# Nanobody mutations against an ABM domain-containing protein

The surface this nanobody covers is a short helix and the loops around it, on an ABM domain-containing protein from Terriglobales. The structures and binding effects described here may be plausible, but all are computed, not measured.

Target sequence: MFVLHVELKVKTGLQQALENTYREVFVPAISPQPGFQSANLLRPVEDGADYRLTLVFDNQSLQQAWVATDVHQQVWPQVESQCVGFSAIGYNTV

Starting nanobody: QVQLQESGGGLVQAGGSLRLSCAASGSVSSNGTMGWYRQAPGKQREFVAISYLGRAYYAGSVKGRFTISRDNAKNTVYLQMNSLEPEDTAVYYCNVEQGSDDYWGQGTQVTVSA

This is the structural model for those sequences.
């Protein structure tokens, strides 16, 4: 499987808005995507630390296909607008 | 184990067309993807197109110009590239991904002159 870890630097005061956008907009959009397996949004235990979005797909090409969809281009900016920045690292399971 | 052989690259003028082929030797899973990535000089390798479960998926920069097709009997994937632009100049890599297995061809050069 392919696992993407996205570190989200959330704008001060927008943490609840991010969690709502994740549940109400992002999850419904990604759930039917080909090869999608799971998503988790991780809230840091320590205040001020970054959130983490963990995405699992059958392989990397299917995650790349998701990024290329019109749906992704409609929903990702809504997540991104609540952040000052983000970074992503991909992994393959062994 | 899967081995991949690309062909069909070359030099073409802007507005022209090329058809890339990639033949796979070995078994490609029905849940696997067959597709194409490209890498221009000084850039990271980028997604171009995949065929998955009878459907095609494209990067935004190539939608409407490139068409991926798959011949299951020949275990081969094709990339028809139309209306080529100089920005399409890159080494094009065939890719098969199935489970945690990731197979790449050696690449074929596509050069689009102005």
């Amino acid at each position: 499987m392919f696992v993407l870890h996205v570190e989200l630097k959330v704008k001060t005061g927008l943490q609840q808005a991010l969690e709502n956008t994740y549940r109400e907009v992002f999850v419904p959009a990604i759930s039917p995507q080909p090869g999608f397996q799971s998503a988790n949004l991780l809230r840091p235990v320590e205040d001020g630390a970054d959130y983490r979005l963990t995405l699992v797909f059958d392989n990397q090409s299917l995650q790349q296909a998701w990024v290329a969809t019109d749906v992704h281009q409609q929903v990702w900016p809504q997540v991104e607008s609540q952040c000052v920045g983000f970074s992503a690292i991909g992994y393959n399971t062994v | 184990q899967v081995q991949l052989q690309e062909s069909g690259g070359g030099l073409v003028q802007a507005g022209g067309s090329l058809r890339l082929s990639c033949a796979a030797s070995g078994s490609v899973s029905s849940n696997g993807t067959m597709g194409w990535y490209r890498q221009a000089p000084g850039k990271q390798r980028e997604f171009v197109a995949i065929s998955y479960l009878g459907r095609a998926y494209y990067a935004g920069s190539v939608k409407g110009r490139f068409t991926i097709s798959r011949d299951n009997a020949k275990n081969t994937v094709y990339l028809q590239m139309n209306s080529l632009e100089p920005e399409d100049t890159a080494v094009y890599y065939c890719n098969v991904e199935q489970g945690s297995d990731d197979y790449w061809g050696q690449g074929t050069q596509v050069t689009v002159s102005a």

Numbering is sequential along each chain and follows no antibody scheme. Mutations are always in the binder, and each variant is compared with the parent sequence, the best design so far.

## Y to M at position 58, E to Y at position 97

The binder's Y58 only grazes target A68, while its E97, in CDR3, hydrogen-bonds to the target's Q60 backbone and to both backbone and side chain of S61. Owing to these mutations, the complex is predicted to weaken. No reliable pose emerges. Losing the carboxylate at the start of the helix is a likely cause, though either mutation could contribute.

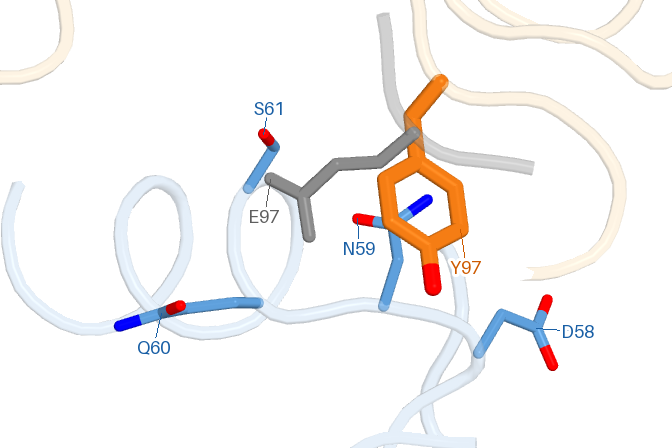
E to Y at position 97 near target D58, N59, Q60 and S61, with the old side chain gray, the new one orange and the target blue. Throughout, dashed lines are the polar contacts of just the one model drawn; the discussion ignores those that don't recur across predictions.

## T to S at position 33, Y to L at position 52

Binder T33, in CDR1, hydrogen-bonds to target N59 and touches L62. Binder Y52, in CDR2, lies against target P34 and L62. The predicted call for this pair is reduced binding. The docking is uncertain, perhaps because both mutations trim the nonpolar cover over L62.

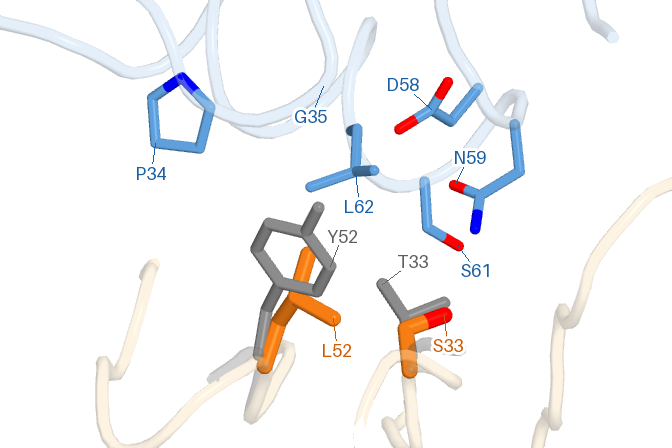
Y to L at position 52 and T to S at position 33, overlaid on the parent pose near target P34, N59 and L62.

## T to S at position 33, G to Y at position 99

Here the loss of T33's methyl group, beside target L62, accompanies a mutation of CDR3's G99, which brushes target M1 and D58. This combination is annotated as affinity-reducing in the prediction. It has no dependable pose, and the two effects cannot be separated.

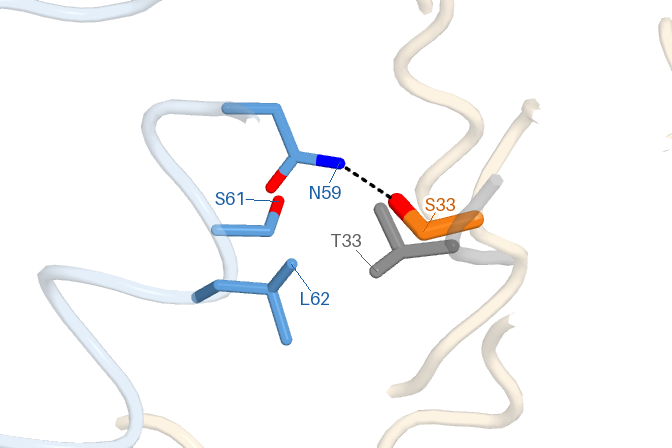
T to S at position 33 beside target N59, S61 and L62.

## I to Y at position 50, E to T at position 97

Binder I50 rests on target S61, L62 and A65, and E97 holds the start of that helix. It seems from the model that this variant binds less strongly than the parent sequence. Its placement is unresolved. Tyrosine may crowd the helix, and threonine is probably too short to replace glutamate.

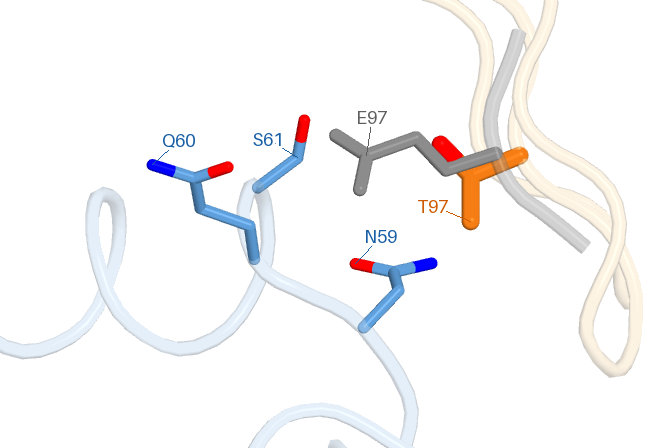
E to T at position 97, overlaid on the parent pose near target N59, Q60 and S61.

## Y to N at position 52

This mutation alone removes the binder ring that spans target P34 and L62. It would seem to leave predicted affinity lower. No convincing complex forms in the model, suggesting that a small amide cannot replace tyrosine's broad surface.

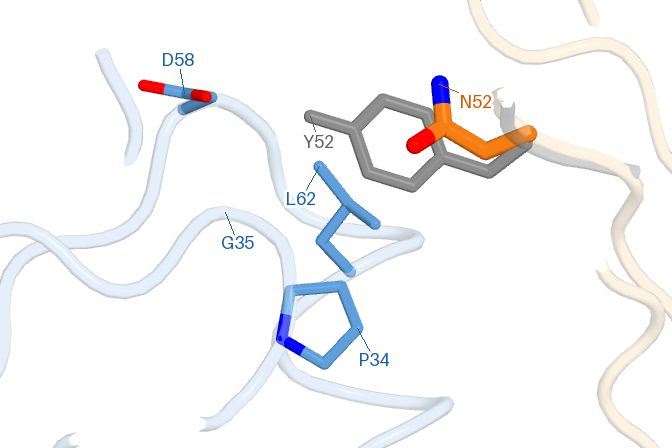
Y to N at position 52, overlaid on the parent pose near target P34, G35, D58 and L62.

## Y to F at position 52, N to L at position 95

Binder Y52 touches target P34 and L62, and binder N95 hydrogen-bonds to target S61. Following these mutations, the nanobody is expected to bind less tightly. The pose is again doubtful. The ring survives, so the missing hydroxyl, the missing amide or both may matter.

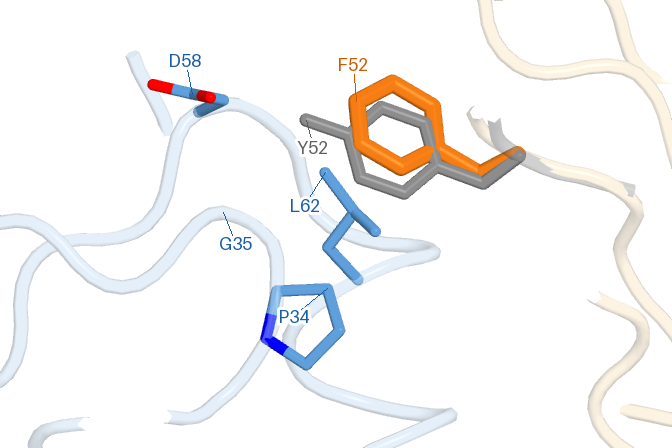
Y to F at position 52, overlaid on the parent pose near target P34, G35, D58 and L62.

## G to F at position 99

Binder G99 makes only glancing contact with target M1 and D58. With phenylalanine there, the modelled complex weakens and has no settled arrangement. Contacts do not explain this, but CDR3 may need glycine's backbone freedom, which would fit the tyrosine variant too.

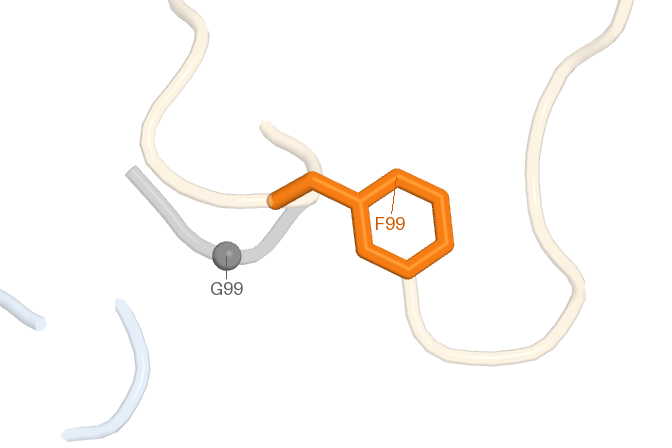
G to F at position 99, with no target residue close enough to draw.

## I to P at position 50, G to F at position 99

Binder I50 meets target S61, L62 and A65, while G99 sits at the interface's edge. The prediction is reduced binding, with no trustworthy pose. Proline could distort the binder's strand, but F99 is already unfavorable alone.

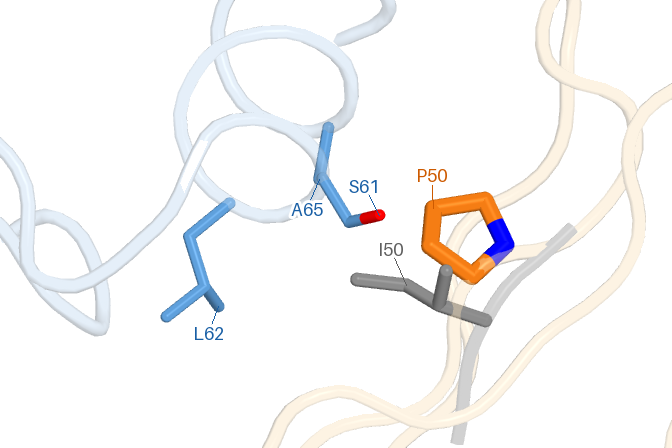
I to P at position 50, overlaid on the parent pose near target S61, L62 and A65.

## I to L at position 50

This mutation moves the branch point of the side chain facing target S61, L62 and A65. It is predicted to be affinity-enhancing, and the variant becomes the parent sequence.

L50 keeps S61 and L62 but gives up A65. Elsewhere, binder Y52 reaches target G35, binder S100 meets target N92, and binder G60 forms a backbone-to-backbone hydrogen bond with target A68. Leucine's shape probably lets the whole nanobody settle more snugly.

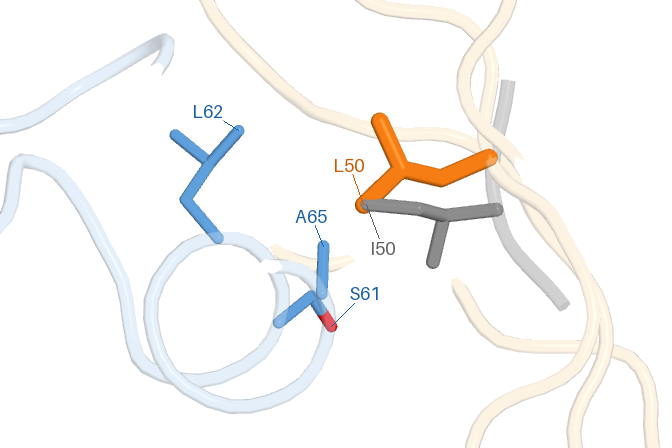
I to L at position 50 beside target S61, L62 and A65.

## Y to M at position 52, E to Q at position 97

In the new parent, binder Y52 touches target P34, G35 and L62 and hydrogen-bonds to D58. Binder E97 bonds to target N59, Q60 and S61. This variant seems, by prediction, to bind far less strongly than its parent. No credible pose remains. Methionine lacks the ring and hydroxyl, and glutamine lacks the charge that suits a helix's amino end, so either could be responsible.

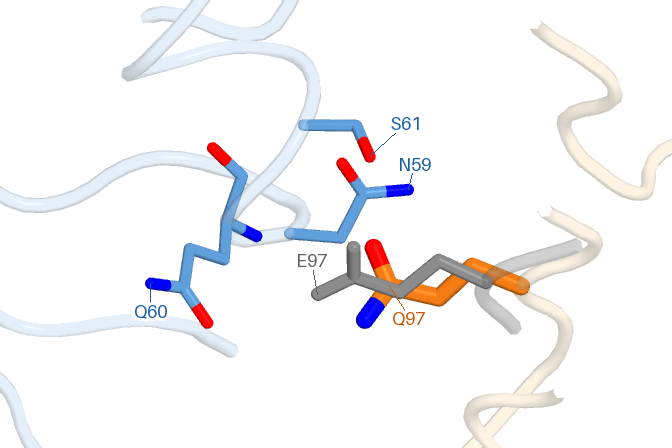
E to Q at position 97, overlaid on the parent pose near target N59, Q60 and S61.

## A to R at position 59, S to L at position 100

Binder A59 scarcely reaches target A68. Binder S100 touches target N92 and hydrogen-bonds to the T93 backbone. These mutations would seem to leave computed affinity much higher, and both are carried forward.

Binder R59 now lies against A68, and L100 keeps N92 while losing the hydrogen bond. Larger side chains may bury more surface at the rim, though neither mutation is tested alone.

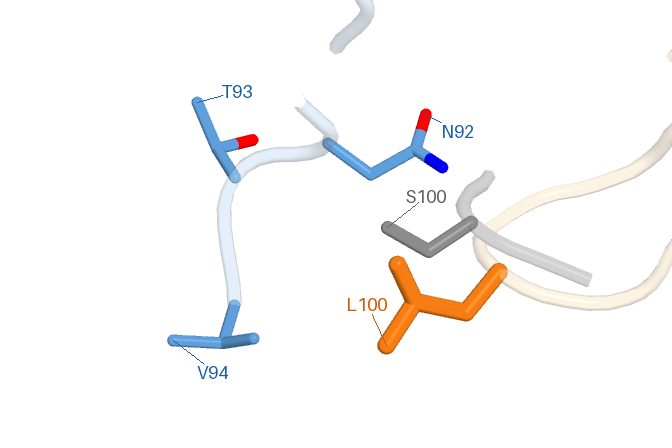
S to L at position 100 beside target N92, T93 and V94.

## L to W at position 50, Y to T at position 57

Binder L50 sits on target S61 and L62, and binder Y57 touches target P34. After these mutations, the nanobody is expected to bind much less tightly. The model cannot place it with confidence. Tryptophan may be too bulky against the helix, and threonine may cover P34 poorly.

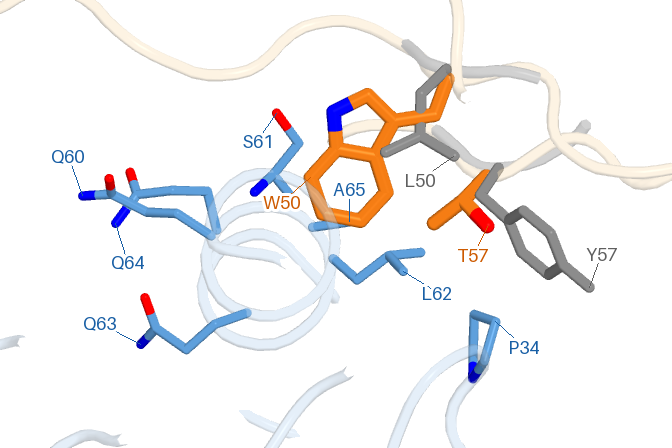
L to W at position 50 and Y to T at position 57, overlaid on the parent pose near target P34, S61, L62 and A65.

## E to L at position 97

Binder E97 hydrogen-bonds with target N59, Q60 and S61. Owing to this single mutation, the predicted complex weakens sharply and loses any clear pose. Leucine cannot accept hydrogen bonds from the helix's exposed backbone amides. A need for the carboxylate would also fit the tyrosine, threonine and glutamine variants.

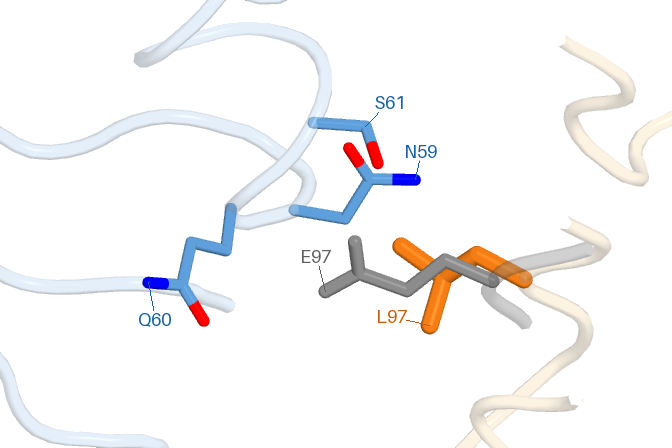
E to L at position 97, overlaid on the parent pose near target N59, Q60 and S61.

## T to S at position 33, R to I at position 59

Binder T33 contacts target N59 and L62, and binder R59 leans on target A68. The predicted call is greatly reduced binding, with the docking left uncertain. Every variant containing S33 fares worse, which casts suspicion on the lost methyl group, but each carries a second mutation.

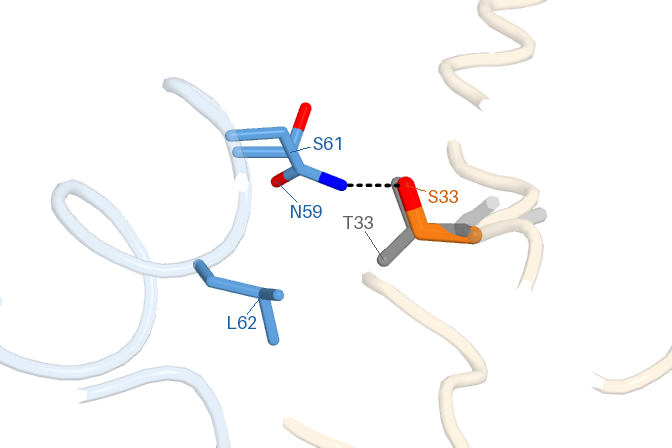
T to S at position 33 beside target N59, S61 and L62.

## L to K at position 53, Y to I at position 57

Binder L53 has no lasting target contact, while Y57 touches target P34. The computed annotation is affinity-enhancing, and this variant becomes the parent sequence.

K53 also stays free of steady contact, whereas I57 touches both P34 and A65. Binder R55 reaches P34 as Y52 leaves P34 and G35 and settles against target D58. Isoleucine may fit better between loop and helix, although a contribution from lysine cannot be excluded.

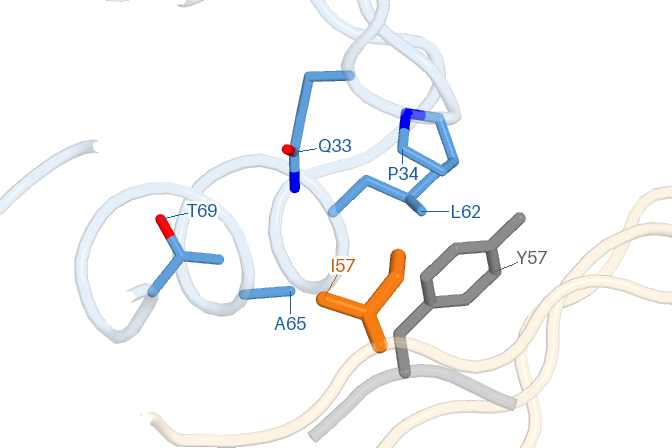
Y to I at position 57 beside target Q33, P34, L62, A65 and T69.

## Y to V at position 52

Binder Y52 now lies against target D58 and L62 and hydrogen-bonds to D58. The valine variant appears in the model to bind far less strongly than the parent sequence. It finds no reliable pose, probably because valine has neither tyrosine's reach nor its hydroxyl.

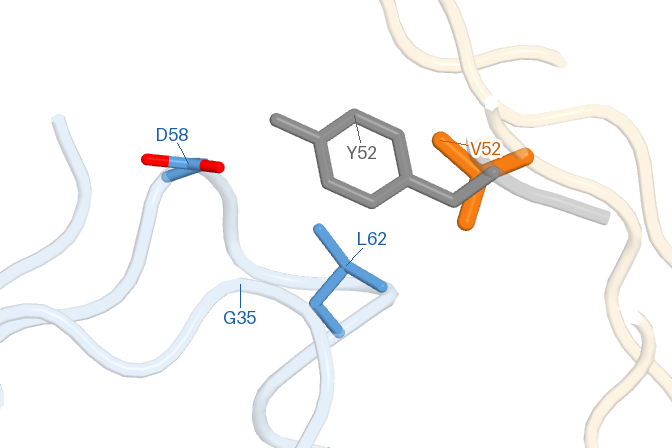
Y to V at position 52, overlaid on the parent pose near target G35, D58 and L62.

## What this target wants from a binder

The best design carries L50, K53, I57, R59 and L100. It is predicted to bind far better than the starting nanobody, with a confidently modelled interface.

Final sequence: QVQLQESGGGLVQAGGSLRLSCAASGSVSSNGTMGWYRQAPGKQREFVALSYKGRAIYRGSVKGRFTISRDNAKNTVYLQMNSLEPEDTAVYYCNVEQGLDDYWGQGTQVTVSA

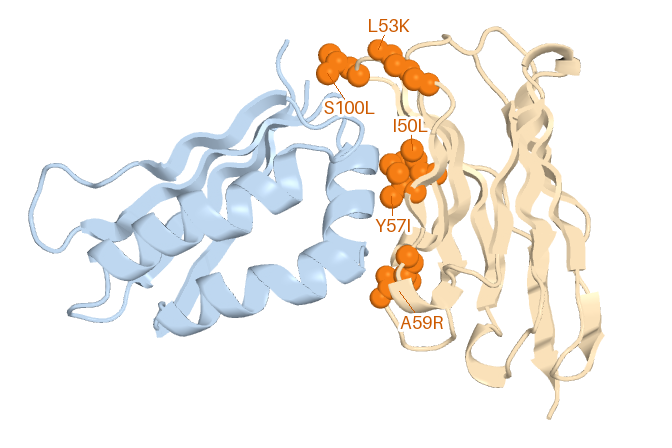
The whole final complex, with the target pale blue, the binder pale orange and the mutated side chains as orange spheres.

The predictions favor polar partners at the start of the target helix. Binder E97 bonds to target N59, Q60 and S61, supported by binder Y37 and N95 at S61 and binder T33 at N59. They also favor tyrosine at binder position 52, where it covers target L62 and bonds to D58.

Along the helix, the favored binder residues are nonpolar: L50 over target S61 and L62, I57 between P34 and A65, and the unchanged F47 over A65 and A68. At the rim, binder R59 on target A68 and binder L100 on target N92 are supported as a pair.

The clearest things to avoid, by these predictions, are replacing the binder's E97 or Y52 and putting an aromatic residue at its position 99. Serine at 33 and aromatics or proline at 50 also look unfavorable, though they appear only alongside other mutations.